Engineer: The target is BAG family molecular chaperone regulator 1-like, from Comatulida.

Target sequence: MDLIILHCQCKHKISVDNTEGNDLTVLDLKHAAANATNVPVESQKLIFKGKSLNDPSQLLQEVGLKNGSKVMLIGKKVDIEADVNFKKIKDIEKKTADFEKKQLEIQEEIQGIQKGFLPDDLVADALKRLQKRLAVCQEEFMRLLEQLDTLSIGENHMVIRSKRKATVQVIQGRLDFNDSLDKKIIDFSQP

Starting minibinder: SPPTPEEAAAMQAFAERLAERIADEPPEVIRQIEGMFGPELRKRLVAAVKQTKRRKILEKLLGQ

Here is the predicted structure of the unmutated complex.
């Protein structure tokens, strides 16, 4: 169902659906409005044709909503960019990217050694130094996971919790990649 | 002399079981326990603790 949300003199065209494709409720509308306006569900006052939509379980068709209906939203935006936990996650993302670059540099150096670009008498020491650099990367990624674990994020802060989960998944991929590089060094070092 | 395959497997299994029991302890306690063992087993235990901590934190964070 396509609606127009009027908030702070702005028009927001939104599409209301749910994952089940069932009858749409006022709660479904509130979630779609929150995603478009950054006004939390619990802070929203929805007004349609002078009537407040107070029952979250009420069907949108029972209220008389149809495609193109205009619904007034009253409520204060949350500035997610100012949130302390969101800022911490953004800093962790930056550090993750910095160490991903270090991993790519290590990968290039391993590839150069595999291609024989380094004299044979220097290879063992070069591989040892690469292993130490990989260990530093692993330690940093673990430290970043520990920092993410210390964040006190409310159960209702779904955007911030989703951001944390996405960042954890990225770091997991960085740790898996780190293991793959370490395996390449071990395999190349075998007699 | 390096450990036999059987000795290495036993060391690895012991290190993994002990790591599971101690990974949640304070770092100074873990280091004290690691220091009780000879170099070969200590090396395996240090690695096993790191892997156990990694598994536990990822399970916690991805389950939220």
């Amino acid at each position: 169902m396509d609606l127009i949300i009027l908030h702070c003199q702005c028009k927001h065209k939104i599409s209301v659906d749910n994952t089940e494709g069932n009858d749409l409720t006022v709660l479904d509308l509130k979630h779609a409005a929150a995603n478009a306006t950054n006004v939390p569900v619990e802070s929203q006052k929805l007004i349609f044709k002078g009537k407040s939509l107070n029952d979250p379980s009420q069907l949108l068709q029972e209220v008389g909503l149809k495609n193109g209906s205009k619904v007034m939203l009253i409520g204060k935006k949350v500035d997610i960019e100012a949130d302390v936990n969101f800022k911490k996650i953004k800093d962790i993302e930056k550090k993750t990217a910095d160490f991903e670059k270090k991993q790519l540099e290590i990968q290039e150096e391993i590839q150069g050694i595999q291609k024989g670009f380094l004299p044979d008498d220097l290879v063992a020491d070069a591989l040892k130094r690469l292993q130490k650099r990989l260990a530093v990367c692993q330690e940093e990624f673990m430290r970043l996971l520990e920092q993410l674990d210390t964040l006190s994020i409310g159960e209702n802060h779904m955007v911030i919790r989703s951001k944390r989960k996405a960042t954890v998944q990225v770091i997991q991929g960085r740790l898996d990649f780190n293991d793959s590089l370490d395996k390449k060094i071990i395999d190349f070092s075998q007699p | 002399s390096p450990p036999t395959p059987e000795e290495a497997a036993a060391m690895q299994a012991f290190a993994e079981r002990l790591a599971e029991r101690i990974a949640d302890e304070p770092p100074e306690v873990i280091r004290q326990i690691e220091g009780m063992f000879g170099p070969e087993l200590r090396k395996r235990l240090v690695a096993a603790v790191k892997q156990t901590k990694r598994r536990k934190i990822l399970e916690k964070l991805l389950g939220q």

Analyst: Every structure and binding change here is a computed prediction, unconfirmed by measurement.

Engineer: The first design changes binder Arg17 to Glu and Gln64 to Lys. Arg17, in helix 1, has no lasting target contact; Gln64, at the tail, hydrogen-bonds to target Arg164. Should I prioritize it?

Analyst: Yes, predicted binding rises, making this the parent. Neither new residue holds a steady contact in this model, so the gain is unexplained.

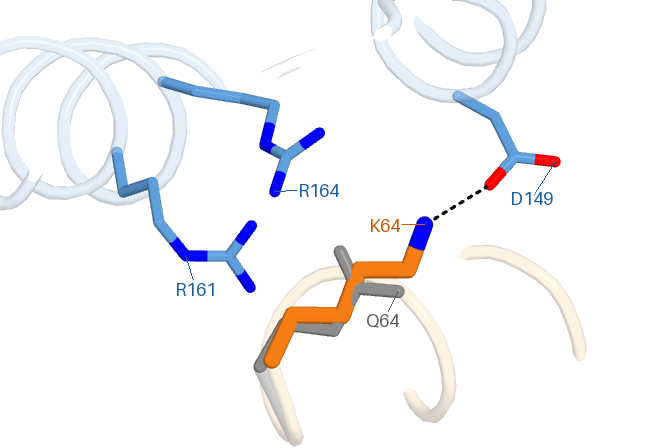
Gln64 to Lys near target Asp149, Arg161 and Arg164, with old side chains gray, new ones orange and target residues blue. In every panel, a dashed line is a polar contact in that particular model; the text goes by what most predictions agree on, which may be fewer bonds.

Engineer: Could Gln51 to Ala with Arg54 to Glu, in binder helix 3, weaken the interaction? Gln51 grazes target Gln138 and Asp179. Arg54 packs against Met142 and Leu175 and forms salt bridges with Asp176 and Asp179.

Analyst: Yes, the prediction is weaker. Ala51 loses touch, while Glu54 keeps the packing but brings negative charge beside both aspartates, which probably repel it.

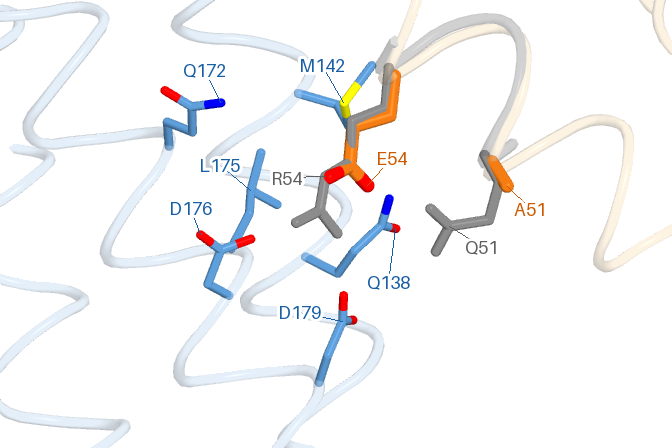
Arg54 to Glu and Gln51 to Ala, with target Gln138, Met142, Asp176 and Asp179.

Engineer: True or false: Arg54 to Tyr with Leu58 to His would cost binding. Arg54 pairs with those aspartates, and Leu58 rests on target Leu145 and Gln172.

Analyst: True, the predicted loss is large, and no reliable bound structure emerges. Losing the positive charge or making position 58 more polar could each contribute.

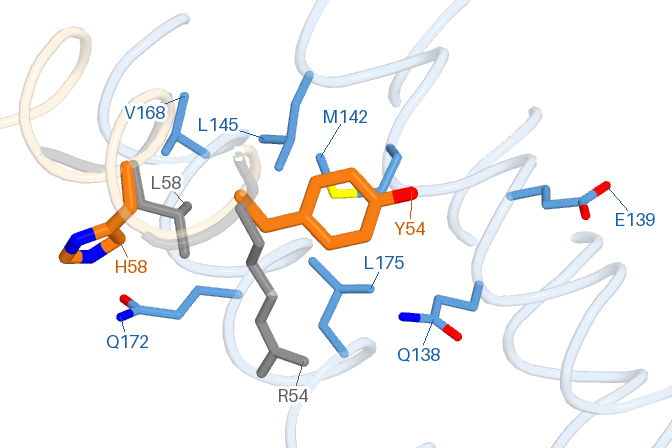
Arg54 to Tyr and Leu58 to His, laid onto the parent's pose near target Met142, Leu145 and Leu175.

Engineer: Is Leu61 to Gln with Lys64 to Phe stronger or weaker than the parent? Leu61 lies against target Leu145, Asp149 and Val168; Lys64 has no stable partner.

Analyst: Weaker, as modelled. Gln61 hydrogen-bonds to Asp149 and Arg164, and Phe64 finds no partner. Binder residues 58 and 61 both lose Leu145, suggesting that new polar contacts cannot repay lost hydrophobic packing.

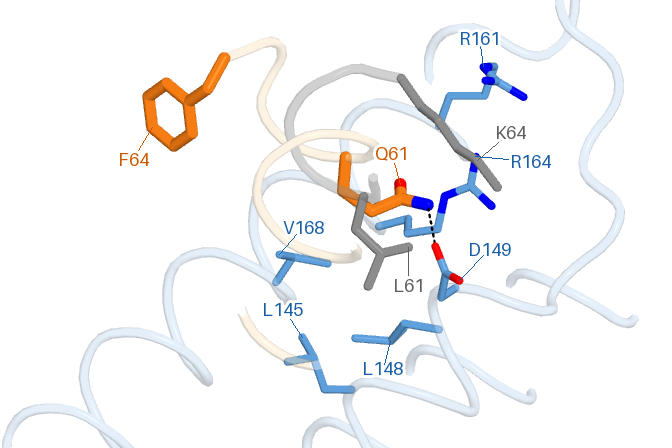
Leu61 to Gln and Lys64 to Phe, with target Leu145, Asp149, Arg164 and Val168.

Engineer: Would Lys50 to Tyr with Ile57 to Leu compromise the hold? Both are in helix 3, where Lys50 has no steady contact and Ile57 meets target Leu145 and Glu146.

Analyst: Unlikely; the predicted hold tightens, and this becomes the parent. Tyr50 covers target Gln138 and Met142, and Leu57 also reaches Asp149. Binder Gln51 gains a hydrogen bond to Asp179, and Leu61 packs against Leu148. Broader packing probably helps, though the replacements cannot be credited separately.

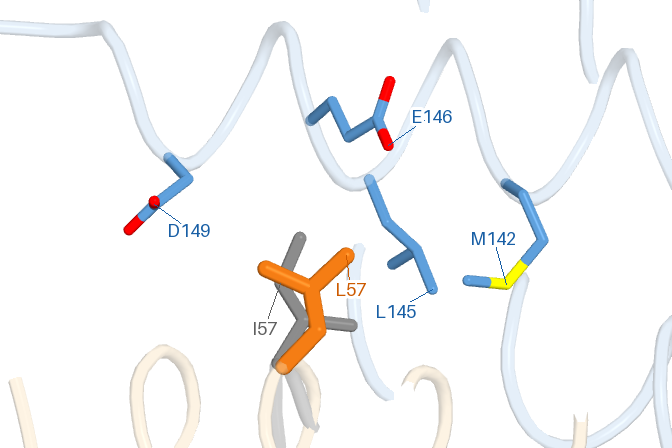
Ile57 to Leu, with target Met142, Leu145, Glu146 and Asp149.

Engineer: Is Leu58 to Tyr with Leu62 to Glu a gain or a loss? Leu58 touches target Leu145 and Gln172, while Leu62 touches Lys165 and Val168.

Analyst: Seemingly a wash in the prediction, so the parent stays. Tyr58 trades Leu145 for Val168 and hydrogen-bonds to Gln169; Glu62 only brushes Lys165 and Gln169. New contacts may offset the lost packing.

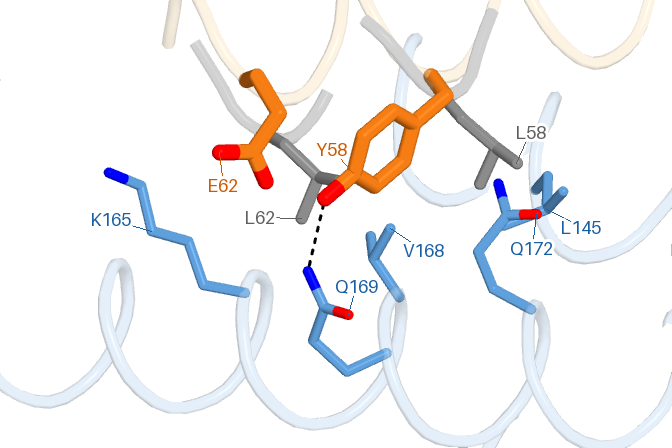
Leu58 to Tyr and Leu62 to Glu, with target Leu145, Lys165, Val168 and Gln169.

Engineer: Should I prioritize Arg54 to His with Leu57 to Phe? Arg54 bridges to the target aspartates; Leu57 sits against Leu145, Glu146 and Asp149.

Analyst: No, predicted binding falls sharply, with no trustworthy pose. Histidine is shorter and mostly neutral, so probably cannot replace the salt bridges, and phenylalanine may fit poorly.

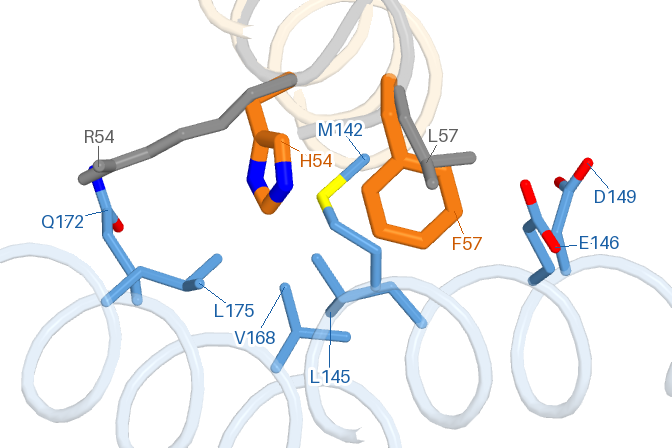
Arg54 to His and Leu57 to Phe, laid onto the parent's pose near target Met142, Leu145 and Asp149.

Engineer: Could Gln51 to Asp with Arg54 to Phe weaken the interaction? Both old residues engage target Asp179, by hydrogen bond and salt bridge respectively.

Analyst: Yes, it is predicted to weaken it greatly, and the placement is uncertain. Removing a positive charge while adding a negative one probably suits this acidic patch badly.

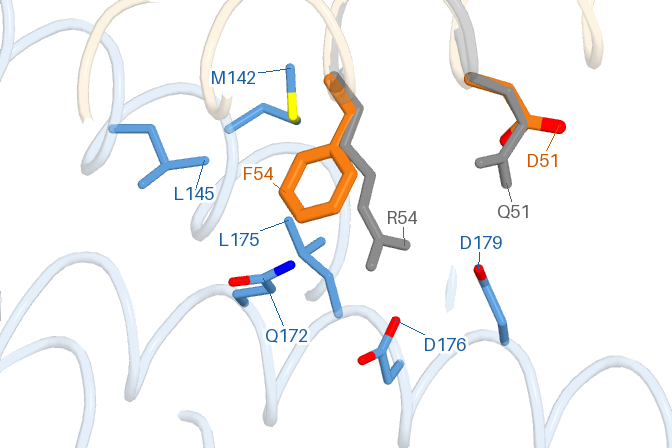
Arg54 to Phe and Gln51 to Asp, laid onto the parent's pose near target Asp176 and Asp179.

Engineer: True or false: Gln51 to Asn with Lys64 to Tyr would cost binding. Gln51 bonds to target Asp179. In this parent, Lys64 forms a salt bridge with Asp149, bonds through backbone to Arg161 and lies against the like-charged Arg164.

Analyst: True, predicted binding drops. Neither new residue keeps a steady contact. Asparagine may be too short, and tyrosine lacks the charge for Asp149.

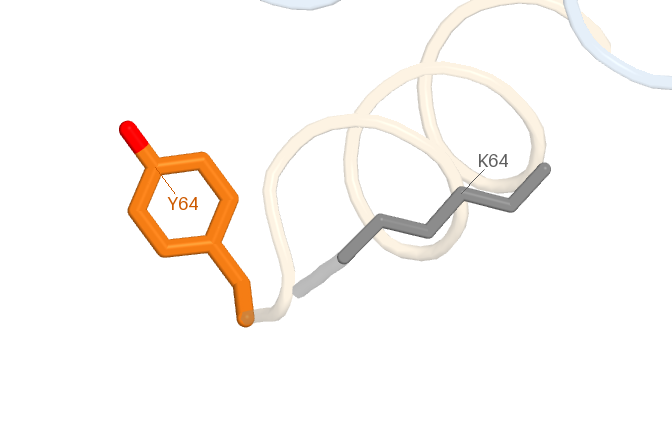
Lys64 to Tyr, with the old binder laid onto the new pose and no target residue near enough to draw.

Engineer: Is Tyr50 to Ala with Leu57 to Phe stronger or weaker? Tyr50 covers target Gln138 and Met142; Leu57 contacts Leu145, Glu146 and Asp149.

Analyst: Much weaker, as computed. Ala50 loses its contacts, while Phe57 keeps leucine's and adds Met142. Binder Lys60 loses packing on Asp149, and Leu62 on Lys165. Lost coverage at 50 or a helix nudged by Phe57 could be responsible.

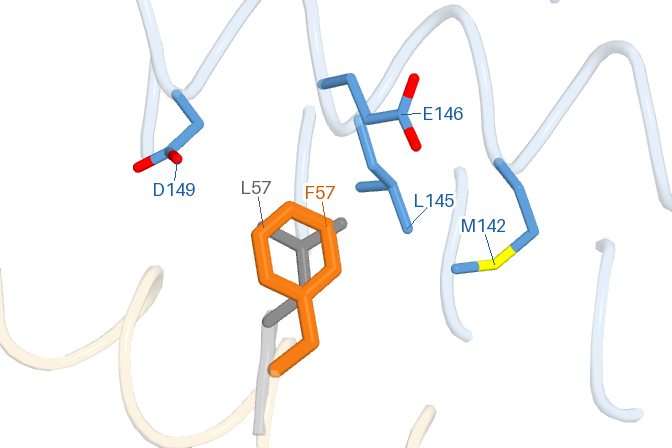
Leu57 to Phe, with target Met142, Leu145, Glu146 and Asp149.

Engineer: Would Tyr50 to Gln with Arg54 to Met compromise the hold? Both old residues touch target Met142, and Arg54 supplies its salt bridges.

Analyst: Yes, severely, in the prediction. Gln50 only skims Gln138 and Glu139. Met54 still packs against Met142 and Leu175 but cannot pair with the aspartates, suggesting that packing alone is insufficient there.

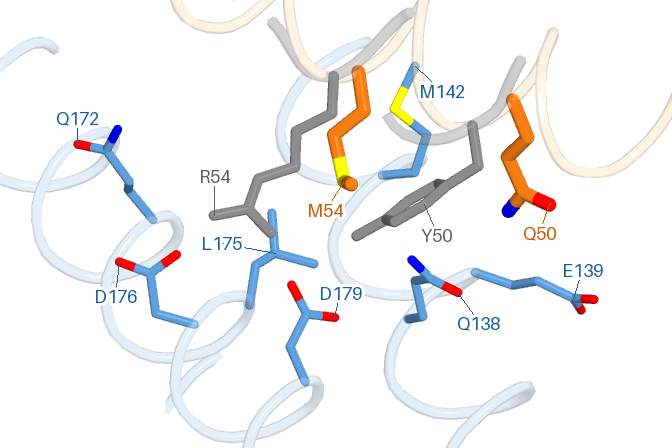
Arg54 to Met and Tyr50 to Gln, with target Gln138, Met142, Leu175, Asp176 and Asp179.

Engineer: Is Arg54 to Met with Leu57 to Tyr a gain or a loss? The old pair spans target Met142, Leu145 and the acidic residues around them.

Analyst: Seemingly a large predicted loss, without a dependable pose. The missing charge is again a suspect, as is a bulky ring at 57.

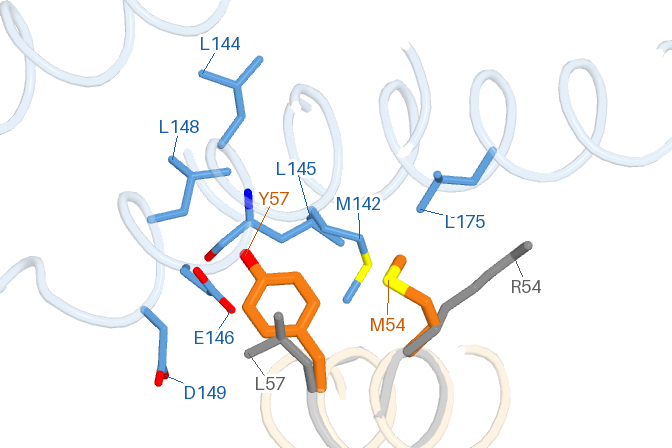
Arg54 to Met and Leu57 to Tyr, laid onto the parent's pose near target Met142, Leu145 and Glu146.

Engineer: Should I prioritize Pro27 to Asp with Tyr50 to Phe? Pro27, in helix 2, has no steady target contact; Tyr50 rests on Gln138 and Met142.

Analyst: No, predicted binding falls. Phe50 keeps that packing and Asp27 stays unengaged, but binder Gln51 loses Asp179 and Leu62 loses Lys165. The contacts do not show which replacement is responsible.

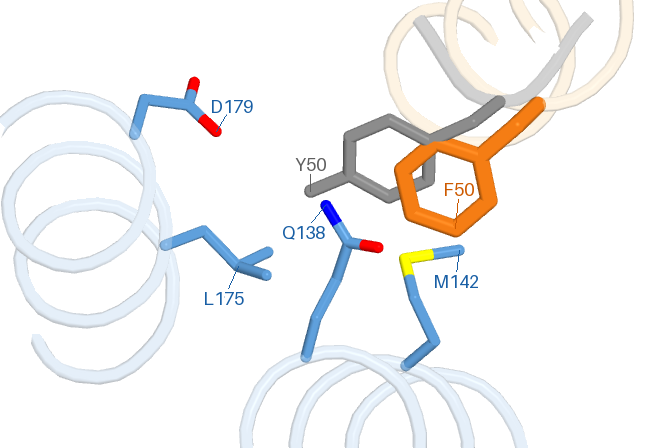
Tyr50 to Phe, with target Gln138, Met142, Leu175 and Asp179.

Engineer: Could Tyr50 to Leu with Gln51 to Met weaken the interaction? The old residues contact target Gln138, Met142 and Asp179.

Analyst: Unlikely; predicted binding stays similar, and the parent is kept. Leu50 retains Gln138, and Met51 just grazes Asp179. Apparently neither the ring nor that hydrogen bond is indispensable.

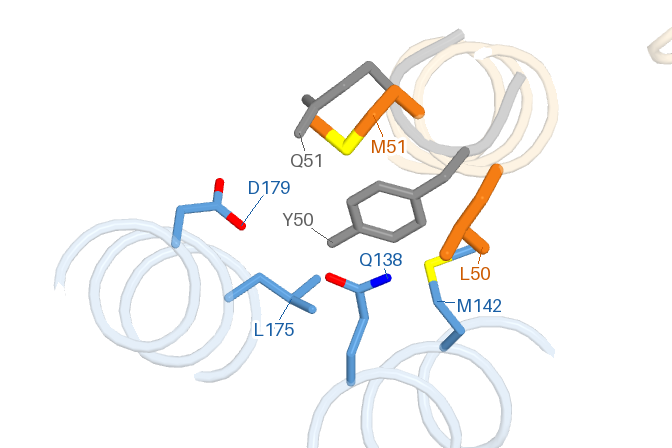
Tyr50 to Leu and Gln51 to Met, with target Gln138, Met142 and Asp179.

Engineer: True or false: Glu28 to Asp with Leu58 to Ile would cost binding. Glu28, in helix 2, makes no lasting contact; Leu58 meets target Leu145 and Gln172.

Analyst: False; predicted binding improves, and both replacements are kept. Ile58 has the same partners and Asp28 has none, so the contacts leave the gain unexplained.

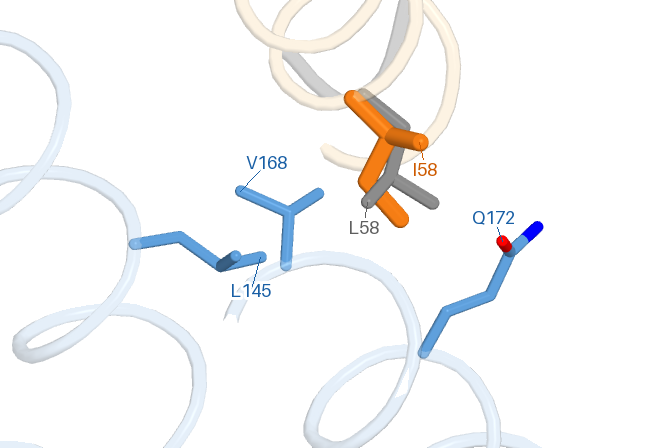
Leu58 to Ile, with target Leu145, Val168 and Gln172.

Engineer: Which design is best overall?

Analyst: That last one, predicted to bind far better than the start, with a confidently modelled interface. It carries Glu17, Asp28, Tyr50, Leu57, Ile58 and Lys64.

Final sequence: SPPTPEEAAAMQAFAEELAERIADEPPDVIRQIEGMFGPELRKRLVAAVYQTKRRKLIEKLLGK

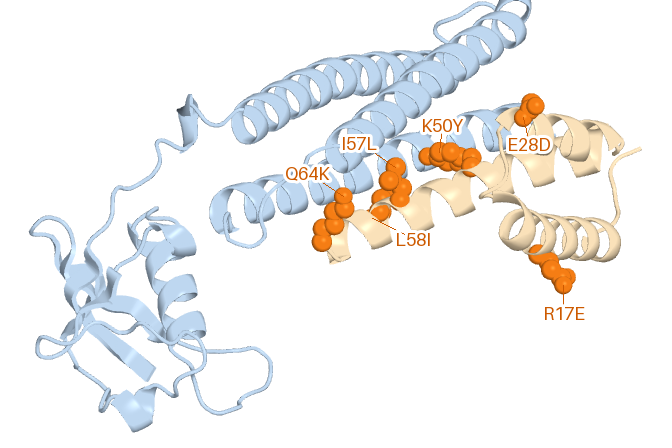
The final complex, with target pale blue, binder pale orange and side chains differing from the start as orange spheres.

Engineer: What does this target want from a binder?

Analyst: The predictions favor binding through helix 3 and the tail. Arg54 appears central, packing against target Met142 and Leu175 while pairing with Asp176 and Asp179. Every design replacing it fares worse, though each carries another change.

They also favor aliphatic side chains at binder 57, 58, 61 and 62, covering target Leu145, Leu148 and Val168, with some latitude at 58 and 62. Tyr50 suits Gln138 and Met142, Gln51 suits Asp179, and lysines at 60 and 64 complement Asp149. The combinations they disfavor include acids at 51 or 54, rings at 57, alanine or glutamine at 50, glutamine at 61 and aromatics at 64.